# An antibody Fv against a Babesia 6-Cys domain-containing protein

Target sequence, possibly a single domain of the protein: MRDLRHLVAVVVTDPYLQGCGVTYGSAELFKPETPKLYNAEGQEIGCKIDLQAARKAAFYCPVPYLLDPPGCFNQVYVEDEVKSLSDISQSLVASHSNHFVTLKFNSELVGPGETLSQTPPLECRCVTIKGIVLSTLQIENYYYKY

Starting Fv: VH: QVQLQESGPGLVAPSQSLSITCTVSGFSLTTYYMNWVRQPPGKGLEWLGMITPFGGTVYNSALKSRLSISKDNSKSQVFLKMNSLHTDDTARYYCARQGAYSFKYWGQGTTLTVSS VL: DIVLTQSPASLSASVGETVTITCRASGNAGNYFAWYQQKQGKSPQLLVYSASKLADGVPSRFSGSGSGTQYSLKINSLQPEDFGSYYCQHLFTYPFTFGGGTKLEIK

Computed backbone of the complex, before any changes:
Amino acid sequence: MRDLRHLVAVVVTDPYLQGCGVTYGSAELFKPETPKLYNAEGQEIGCKIDLQAARKAAFYCPVPYLLDPPGCFNQVYVEDEVKSLSDISQSLVASHSNHFVTLKFNSELVGPGETLSQTPPLECRCVTIKGIVLSTLQIENYYYKY
Amino acid sequence: QVQLQESGPGLVAPSQSLSITCTVSGFSLTTYYMNWVRQPPGKGLEWLGMITPFGGTVYNSALKSRLSISKDNSKSQVFLKMNSLHTDDTARYYCARQGAYSFKYWGQGTTLTVSS
Amino acid sequence: DIVLTQSPASLSASVGETVTITCRASGNAGNYFAWYQQKQGKSPQLLVYSASKLADGVPSRFSGSGSGTQYSLKINSLQPEDFGSYYCQHLFTYPFTFGGGTKLEIK
């Protein structure tokens, strides 16, 4: 004789992808559970996305702002250098539409010898024409070419 | 292979103008930020300014009225111009490629002497 | 402008000693911070980027640390090839200023 309250989780329809960008808050365009990226001072500067878990990531960088590297996600920062996405991973697919760039993990494309261990973060930024950083997206946990 | 090389006039009279060219190879000026830095003899490094992949420029405020930075992406060249030269402008002038957190690649520098 | 106060301005040390060079920033630079070595007559060479990450080919006896407004470069077991000048730099906001330099001389 004790009623058990059943918790029925109703998934609220979120914005479509994990991501971040300039002008719009993540809750308005992106999944609110998108992990935030913080600088050393604890200030939010963008998002940090586990791509294996999320499968897709989006970055919003509208006019008059510019992607840095300009070819993001086909080009990304790895550490202090710009690298071509195809040199980093076979299983990551970049695309863009309007003011969004997207990165998708395709598990069917994972190559022999690619691994998740010790992957360096991939980074893109949204900047002004003078290079002032407005938002930073980092990608972690992807299959890396060794 | 990433290479940067500065070239300039060497010796210039006071009140004249300076033009220094940085020629790069192994990377695109449409991808990387480029910076100018000078070093007077026996002294430290002074940042002069930069040009973005997008053509935007930022200058050291103390020198802004005399500086101009431009580039030609198709020729892989970055240009530094400075007007109204003083003897205090005598220095070695470097171009450097900016990364996310450093200037990793530097030219060997070119010496400018401002003297009558 | 963020001003970097680098100390000491000059330093003499023997081979095998450990030395520390410090750089204090007038504003928070986070991890937008680098250290360079410059040997006489040469261009600066990157040692440390992102405050604490070693550049490729830099010996592990070099280490960078710090955040906020306090940064250090440490050289363990000093070697003859380590003498020269050292500069800190921030890349947080324009202008990207340098510290005044430290001249390291071997006794």
């Amino acid at each position: 004789m004790r009623d058990l309250r059943h918790l029925v989780a109703v998934v609220v329809t979120d914005p479509y992808l994990q991501g971040c960008g300039v002008t719009y808050g993540s809750a308005e365009l992106f999944k609110p559970e998108t992990p935030k990226l913080y600088n050393a001072e604890g200030q939010e500067i963008g998002c940090k996305i586990d791509l294996q878990a999320a499968r897709k990531a989006a970055f919003y960088c509208p006019v008059p702002y510019l992607l840095d590297p300009p070819g993001c996600f086909n080009q990304v920062y790895v550490e202090d250098e710009v690298k071509s996405l195809s040199d980093i991973s076979q299983s990551l697919v970049a695309s863009h539409s309007n003011h969004f760039v997207t990165l998708k993990f395709n598990s069917e494309l994972v190559g022999p010898g690619e691994t998740l261990s010790q992957t360096p973060p991939l980074e893109c930024r949204c900047v002004t024409i003078k290079g002032i950083v407005l938002s930073t997206l980092q990608i972690e946990n992807y299959y890396y070419k060794y | 292979q990433v290479q940067l090389q500065e070239s300039g006039p060497g010796l210039v009279a006071p009140s004249q103008s300076l033009s220094i060219t940085c020629t790069v190879s192994g990377f695109s000026l449409t991808t990387y930020y480029m910076n100018w830095v000078r070093q007077p003899p026996g002294k430290g490094l002074e940042w002069l300014g930069m040009i973005t992949p997008f053509g935007g420029t930022v200058y050291n405020s103390a020198l802004k009225s005399r500086l101009s930075i431009s580039k030609d992406n198709s020729k892989s060249q970055v240009f530094l111009k400075m007007n109204s030269l003083h003897t205090d402008d005598t220095a070695r002038y470097y171009c450097a490629r900016q990364g996310a957190y450093s200037f990793k690649y530097w030219g060997q520098g070119t010496t400018l002497t401002v003297s009558s | 402008d963020i001003v970097l106060t680098q100390s000491p301005a000059s330093l003499s040390a023997s081979v095998g000693e450990t030395v520390t060079i410090t750089c204090r920033a007038s504003g928070n630079a986070g991890n937008y911070f680098a250290w360079y070595q410059q040997k006489q007559g040469k261009s600066p060479q990157l040692l440390v980027y992102s405050a604490s990450k070693l550049a490729d080919g830099v010996p592990s006896r070099f280490s960078g640390s710090g955040s906020g407004t306090q940064y250090s470069l440490k050289i363990n077991s000093l070697q003859p090839e380590d003498f020269g000048s050292y500069y800190c730099q921030h890349l947080f906001t324009y202008p990207f200023t340098f510290g005044g330099g430290t001249k390291l001389e071997i006794k």

Residues are numbered sequentially along each chain, not by an antibody scheme. Every structure and outcome here comes from computation, not from a binding measurement.

The site combines an acidic stretch, target E79, D80 and E81, with a largely nonpolar patch around target L66, P70, V127 and I129. In the starting model, CDR-H3 and light Y49 and K53 meet the acids, while CDR-H2 covers the patch. CDR-H1 rests against target V82, and the light chain also reaches target E41 and K130.

Each variant is built on and compared with the template, the best design so far.

## Heavy Y33→W and light Y32→T

Heavy Y33, in CDR-H1, hydrogen-bonds to target D68 and lies against it and G131. Light Y32, in CDR-L1, grazes target R125.

The variant underperforms in silico and is set aside. Heavy W33 contacts target V127 and G131 but loses D68, and light T32 has no stable partner. Contacts form elsewhere, but heavy T52 releases target I129 and K130. The larger ring, lacking a hydroxyl, may shift the neighboring loops.

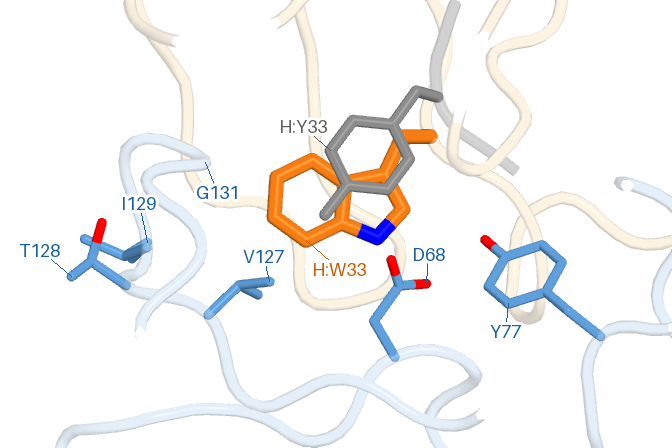
Heavy Y33→W near target D68, V127 and G131, with the old side chain gray, the new one orange and target residues blue. In every panel, a dashed line is a polar contact in that particular model; a bond that most other predictions lack is treated as absent in the text.

## Heavy F54→Y and light N31→D

Heavy F54, in CDR-H2, sits on target L66, P70, V127 and I129. Light N31, in CDR-L1, makes no lasting contact.

The result is a predicted gain, and this variant becomes the template. Heavy Y54 keeps target L66 and P70, gives up V127 and I129, and hydrogen-bonds to the L67 backbone. Heavy P53 also settles against target P70, and light D31 brushes target N39 and A40, although light Y49 loses its bond to target E79. The added hydroxyl plausibly anchors the ring to exposed backbone beside the nonpolar patch, but this pair does not separate the two mutations.

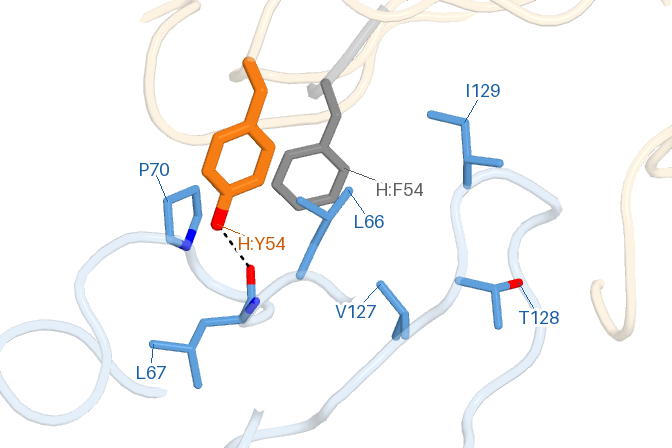
Heavy F54→Y beside target L66, L67 and P70.

## Heavy Y33→L and heavy T52→G

In this template, heavy Y33 only skims target L66, D68 and V127, and heavy T52, in CDR-H2, skims target I129.

A large predicted loss leaves the template unchanged. No reliable bound arrangement emerges, so new contacts cannot be assigned. Both mutations remove bulk, and glycine adds flexibility, perhaps depriving the loops of support.

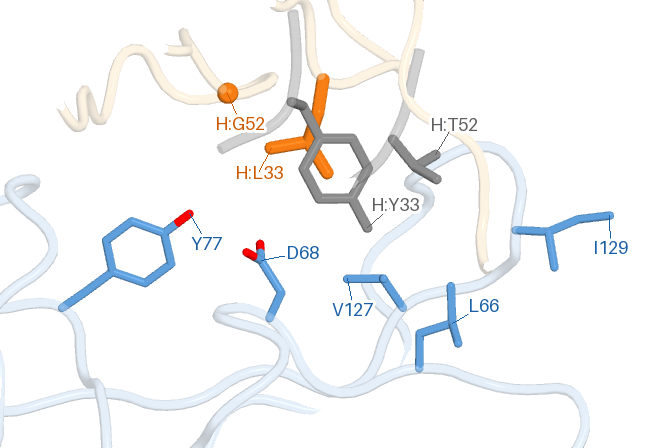
Heavy Y33→L and T52→G with target L66, D68, V127 and I129.

## Heavy K104→S and light F92→Y

Heavy K104, in CDR-H3, forms a salt bridge with target E81. Light F92, in CDR-L3, has marginal contact with target G131 and I132.

The pair is predicted to impair binding severely and is dropped. The Fv cannot be placed with confidence. Removing a positive charge beside the acidic stretch is a likely cause, though the light-chain mutation may contribute.

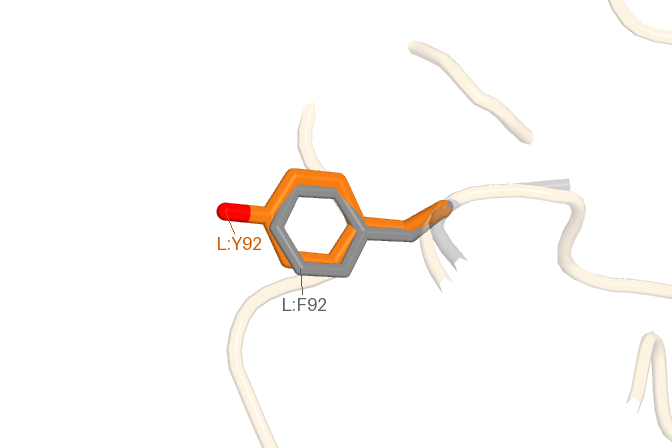
Light F92→Y laid onto the template's pose, with no target residue close enough to draw.

## Heavy Y32→W and heavy Y101→P

Heavy Y32, in CDR-H1, rests on target V82 and hydrogen-bonds to its backbone. Heavy Y101, in CDR-H3, bonds through its own backbone to target D80, and both touches and hydrogen-bonds to target E123.

This variant underperforms by a wide margin in silico and is discarded, its binding geometry uncertain. Proline lacks a backbone NH and restricts loop shape, while tryptophan cannot reproduce tyrosine's hydroxyl. Either could disrupt the hydrogen bonding.

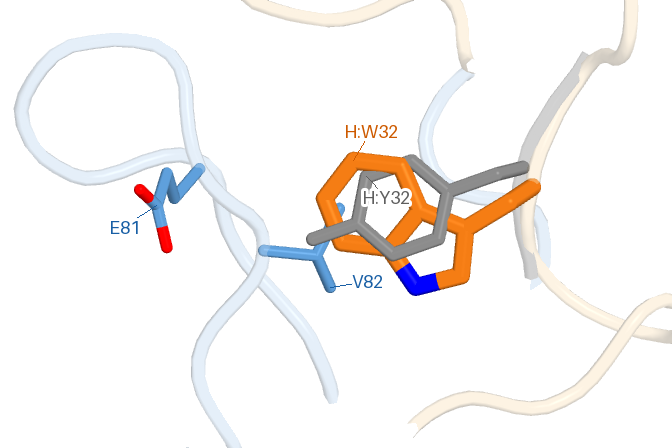
Heavy Y32→W laid onto the template's pose beside target E81 and V82.

## Heavy Y32→L and heavy Y33→E

Of these adjacent tyrosines, heavy Y32 holds target V82, and heavy Y33 lies loosely against target L66, D68 and V127.

The predicted loss is large, and the template stands. No dependable complex is modelled. Leucine has no side-chain hydrogen-bonding group, and glutamate may be repelled by target D68.

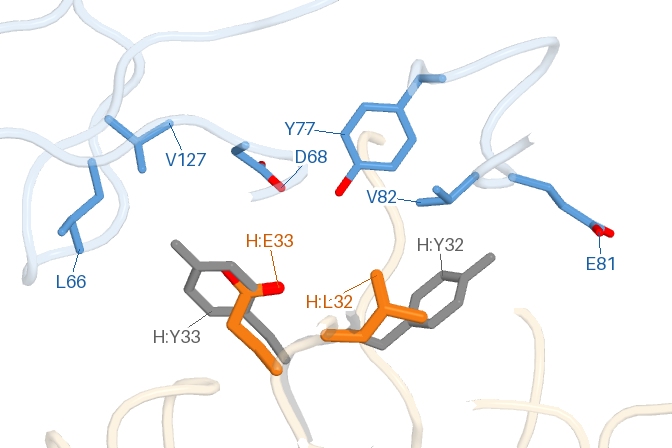
Heavy Y32→L and Y33→E laid onto the template's pose near target D68, V82 and V127.

## Heavy R97→G and light Y49→K

Heavy R97, at the base of CDR-H3, just reaches target E81. Light Y49, a framework residue, leans on target D80.

Together the mutations are predicted to impair binding greatly, and neither is kept. The Fv's position is unresolved. A lysine near the acids apparently cannot make up for losing both an arginine and an aromatic ring, and glycine may also loosen CDR-H3.

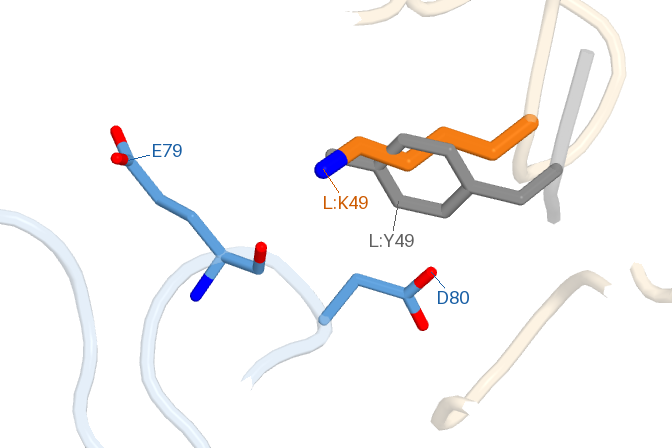
Light Y49→K beside target E79 and D80.

## Heavy T31→I and heavy T52→N

Heavy T31, in CDR-H1, contacts target V82, while heavy T52 grazes target I129.

This variant outperforms the template in silico and replaces it. Heavy I31 spans target Q75 and V82, heavy N52 brushes target L66, and heavy R97 now forms a salt bridge with target E81. Broader nonpolar contact and better charge pairing could explain the gain, though neither mutation can be credited alone.

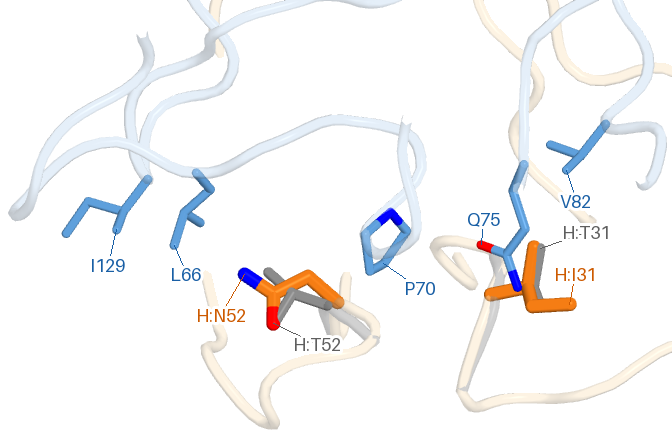
Heavy T31→I and T52→N with target L66, Q75, V82 and I129.

## Heavy Y32→F and heavy A100→L

Heavy Y32 retains its packing and hydrogen bond at target V82. Heavy A100, in CDR-H3, sits against target Y77, and its backbone bonds to target D80 and R125.

A large predicted loss rules the pair out. Heavy F32 still touches target V82, but without the hydrogen bond. Heavy L100 keeps target Y77 and D80 and trades the R125 bond for packing. Despite new contacts elsewhere, heavy Y101 loses target E123 and heavy Y105 loses its bond to target E81. The missing hydroxyl, crowding by leucine, or both may be responsible.

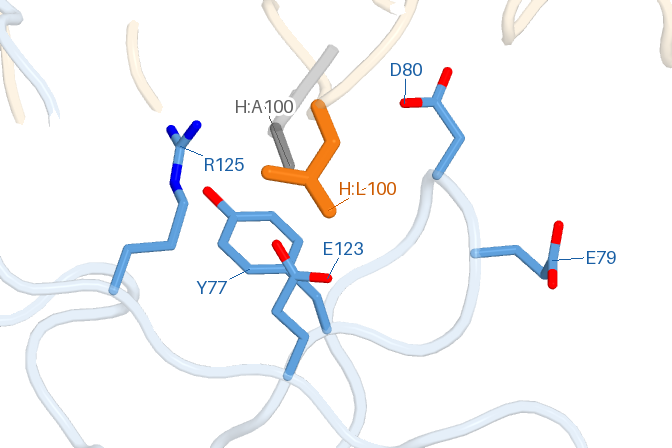
Heavy A100→L among target Y77, D80, E123 and R125.

## Heavy G99→Q and light N28→K

Heavy G99, in CDR-H3, lies just within reach of target Y77 and D80. Light N28, in CDR-L1, hydrogen-bonds to target E41.

In silico the variant falls far below the template, which is retained. There is no trustworthy complex to inspect. Glutamine may not fit where glycine allows a close approach or a tight turn, although the lysine's share is unknown.

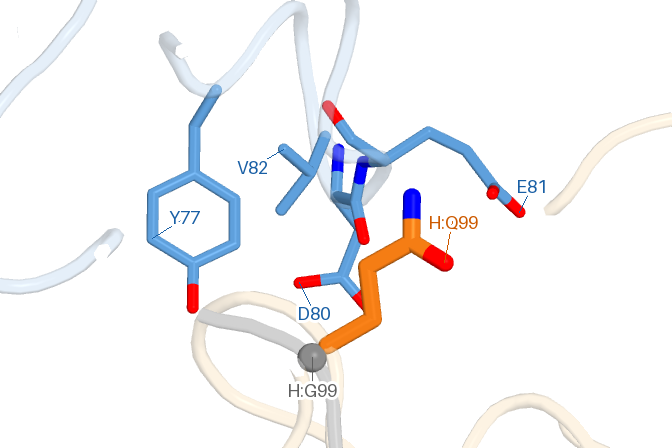
Heavy G99→Q laid onto the template's pose near target Y77, D80 and E81.

## Light D31→N and light S52→N

Light D31, here returned to its starting identity, brushes target N39 and A40. Light S52, in CDR-L2, has no persistent target contact.

Predicted binding is essentially unchanged, so the template stays. Neither asparagine engages the target steadily, while the light G68 backbone gains a bond to target E41. Tolerance of the reversion suggests that heavy F54→Y supplies most of the gain seen when it is paired with light N31→D.

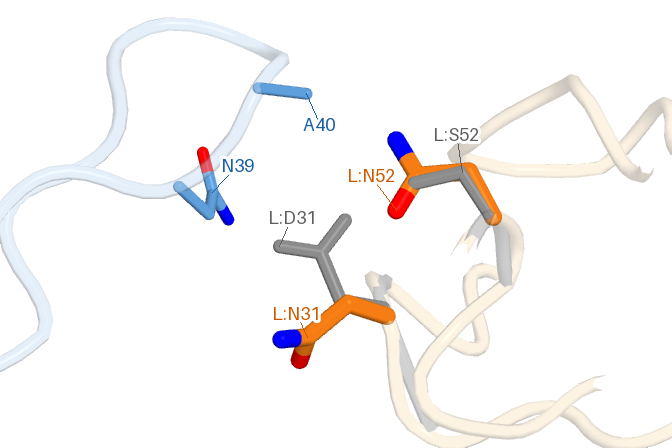
Light D31→N and S52→N with target N39 and A40.

## Light N28→P and light T93→Q

Light N28 bonds to target E41. Light T93, in CDR-L3, hydrogen-bonds to the target K130 backbone and touches I132.

The variant roughly ties with the template in silico and is not adopted. Light P28 loses steady contact, and light Q93 lies against target K130 and I132 without the hydrogen bond. Light G68 picks up target E41 through its backbone. The lost bonds thus appear dispensable or readily compensated.

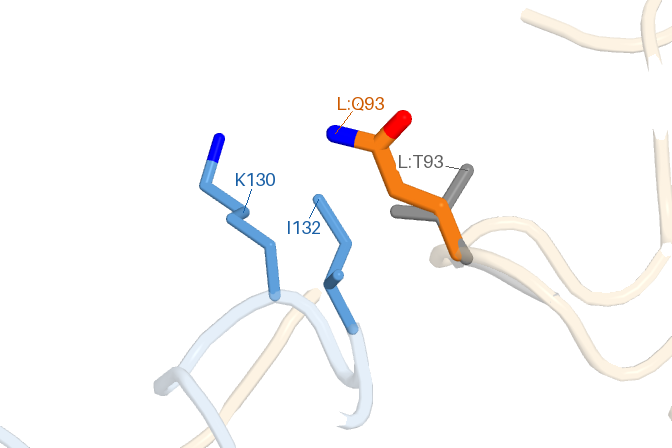
Light T93→Q beside target K130 and I132.

## Heavy V58→D and light Y94→W

Heavy V58, in CDR-H2, skims target I129. Light Y94, in CDR-L3, covers target K130 and G131 and shares a backbone-to-backbone hydrogen bond with K130.

The mutations are predicted to impair binding and are left behind. Heavy D58 gains a salt bridge with target K130, and light G68 bonds to target E41. Light W94 keeps the packing but loses the backbone bond, and light T93 releases target K130 and I132. The new ion pair probably fails to repay the disturbance to CDR-L3.

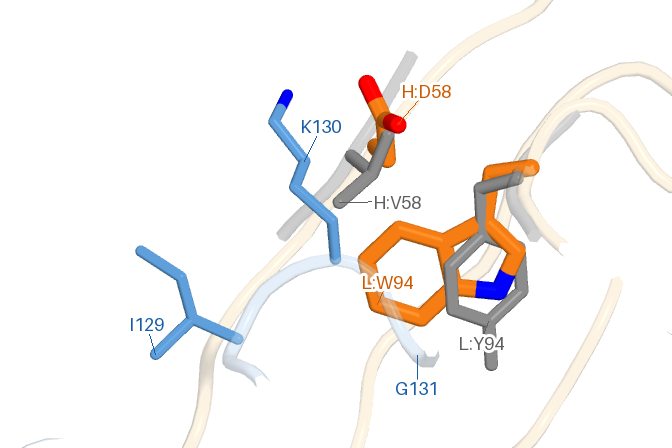
Heavy V58→D and light Y94→W around target I129, K130 and G131.

## Heavy S102→N and heavy K104→H

In CDR-H3, heavy S102 hydrogen-bonds to target D80, and heavy K104 pairs with target E81.

The outcome is a large predicted loss, with no convincing placement of the Fv, and the template is kept. Histidine is shorter than lysine and mostly neutral, so, like serine, it probably cannot sustain the salt bridge. Asparagine may also fit poorly beside target D80.

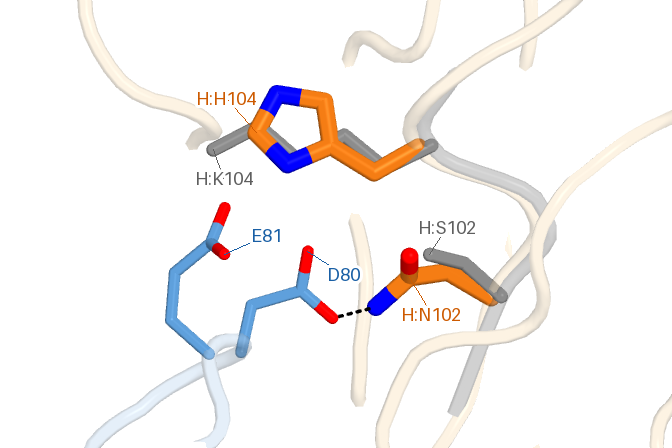
Heavy S102→N and K104→H facing target D80 and E81.

## The resulting design

Best design overall: VH: QVQLQESGPGLVAPSQSLSITCTVSGFSLTIYYMNWVRQPPGKGLEWLGMINPYGGTVYNSALKSRLSISKDNSKSQVFLKMNSLHTDDTARYYCARQGAYSFKYWGQGTTLTVSS VL: DIVLTQSPASLSASVGETVTITCRASGNAGDYFAWYQQKQGKSPQLLVYSASKLADGVPSRFSGSGSGTQYSLKINSLQPEDFGSYYCQHLFTYPFTFGGGTKLEIK

It carries heavy T31→I, T52→N and F54→Y with light N31→D. It far outperforms the starting Fv in silico, and its interface is modelled with confidence.

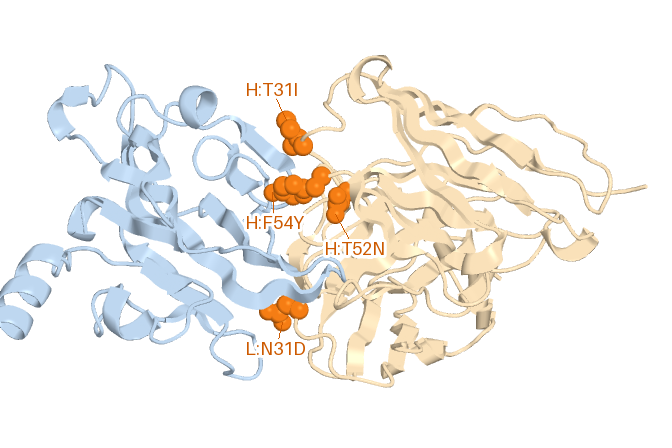
The whole final complex, with the target pale blue, the binder pale orange and side chains that differ from the start as orange spheres.

## What this target asks of a binder

The predictions favor a CDR-H3 that complements the acidic stretch: positive heavy R97 and K104 and the hydroxyl of Y105 at target E81, and small, polar heavy S102 at target D80. Compact heavy G99 and A100 appear to let the loop's backbone approach target D80, with aromatic light Y49 alongside and heavy Y101 reaching target E123.

Around this center, they favor nonpolar heavy I31 over target V82, and tyrosines at heavy 32 and 54 that combine packing with hydrogen bonds to the target backbone. Heavy Y33 is worth retaining despite its sparse contacts, as is light Y94 against target K130. Light 28, 31, 52 and 93 appear more permissive.

Because the mutations come in pairs, individual assignments remain inferences. With that limit, the predictions argue against removing positive charge from CDR-H3, enlarging its small residues, or replacing the interface tyrosines, even with other aromatics.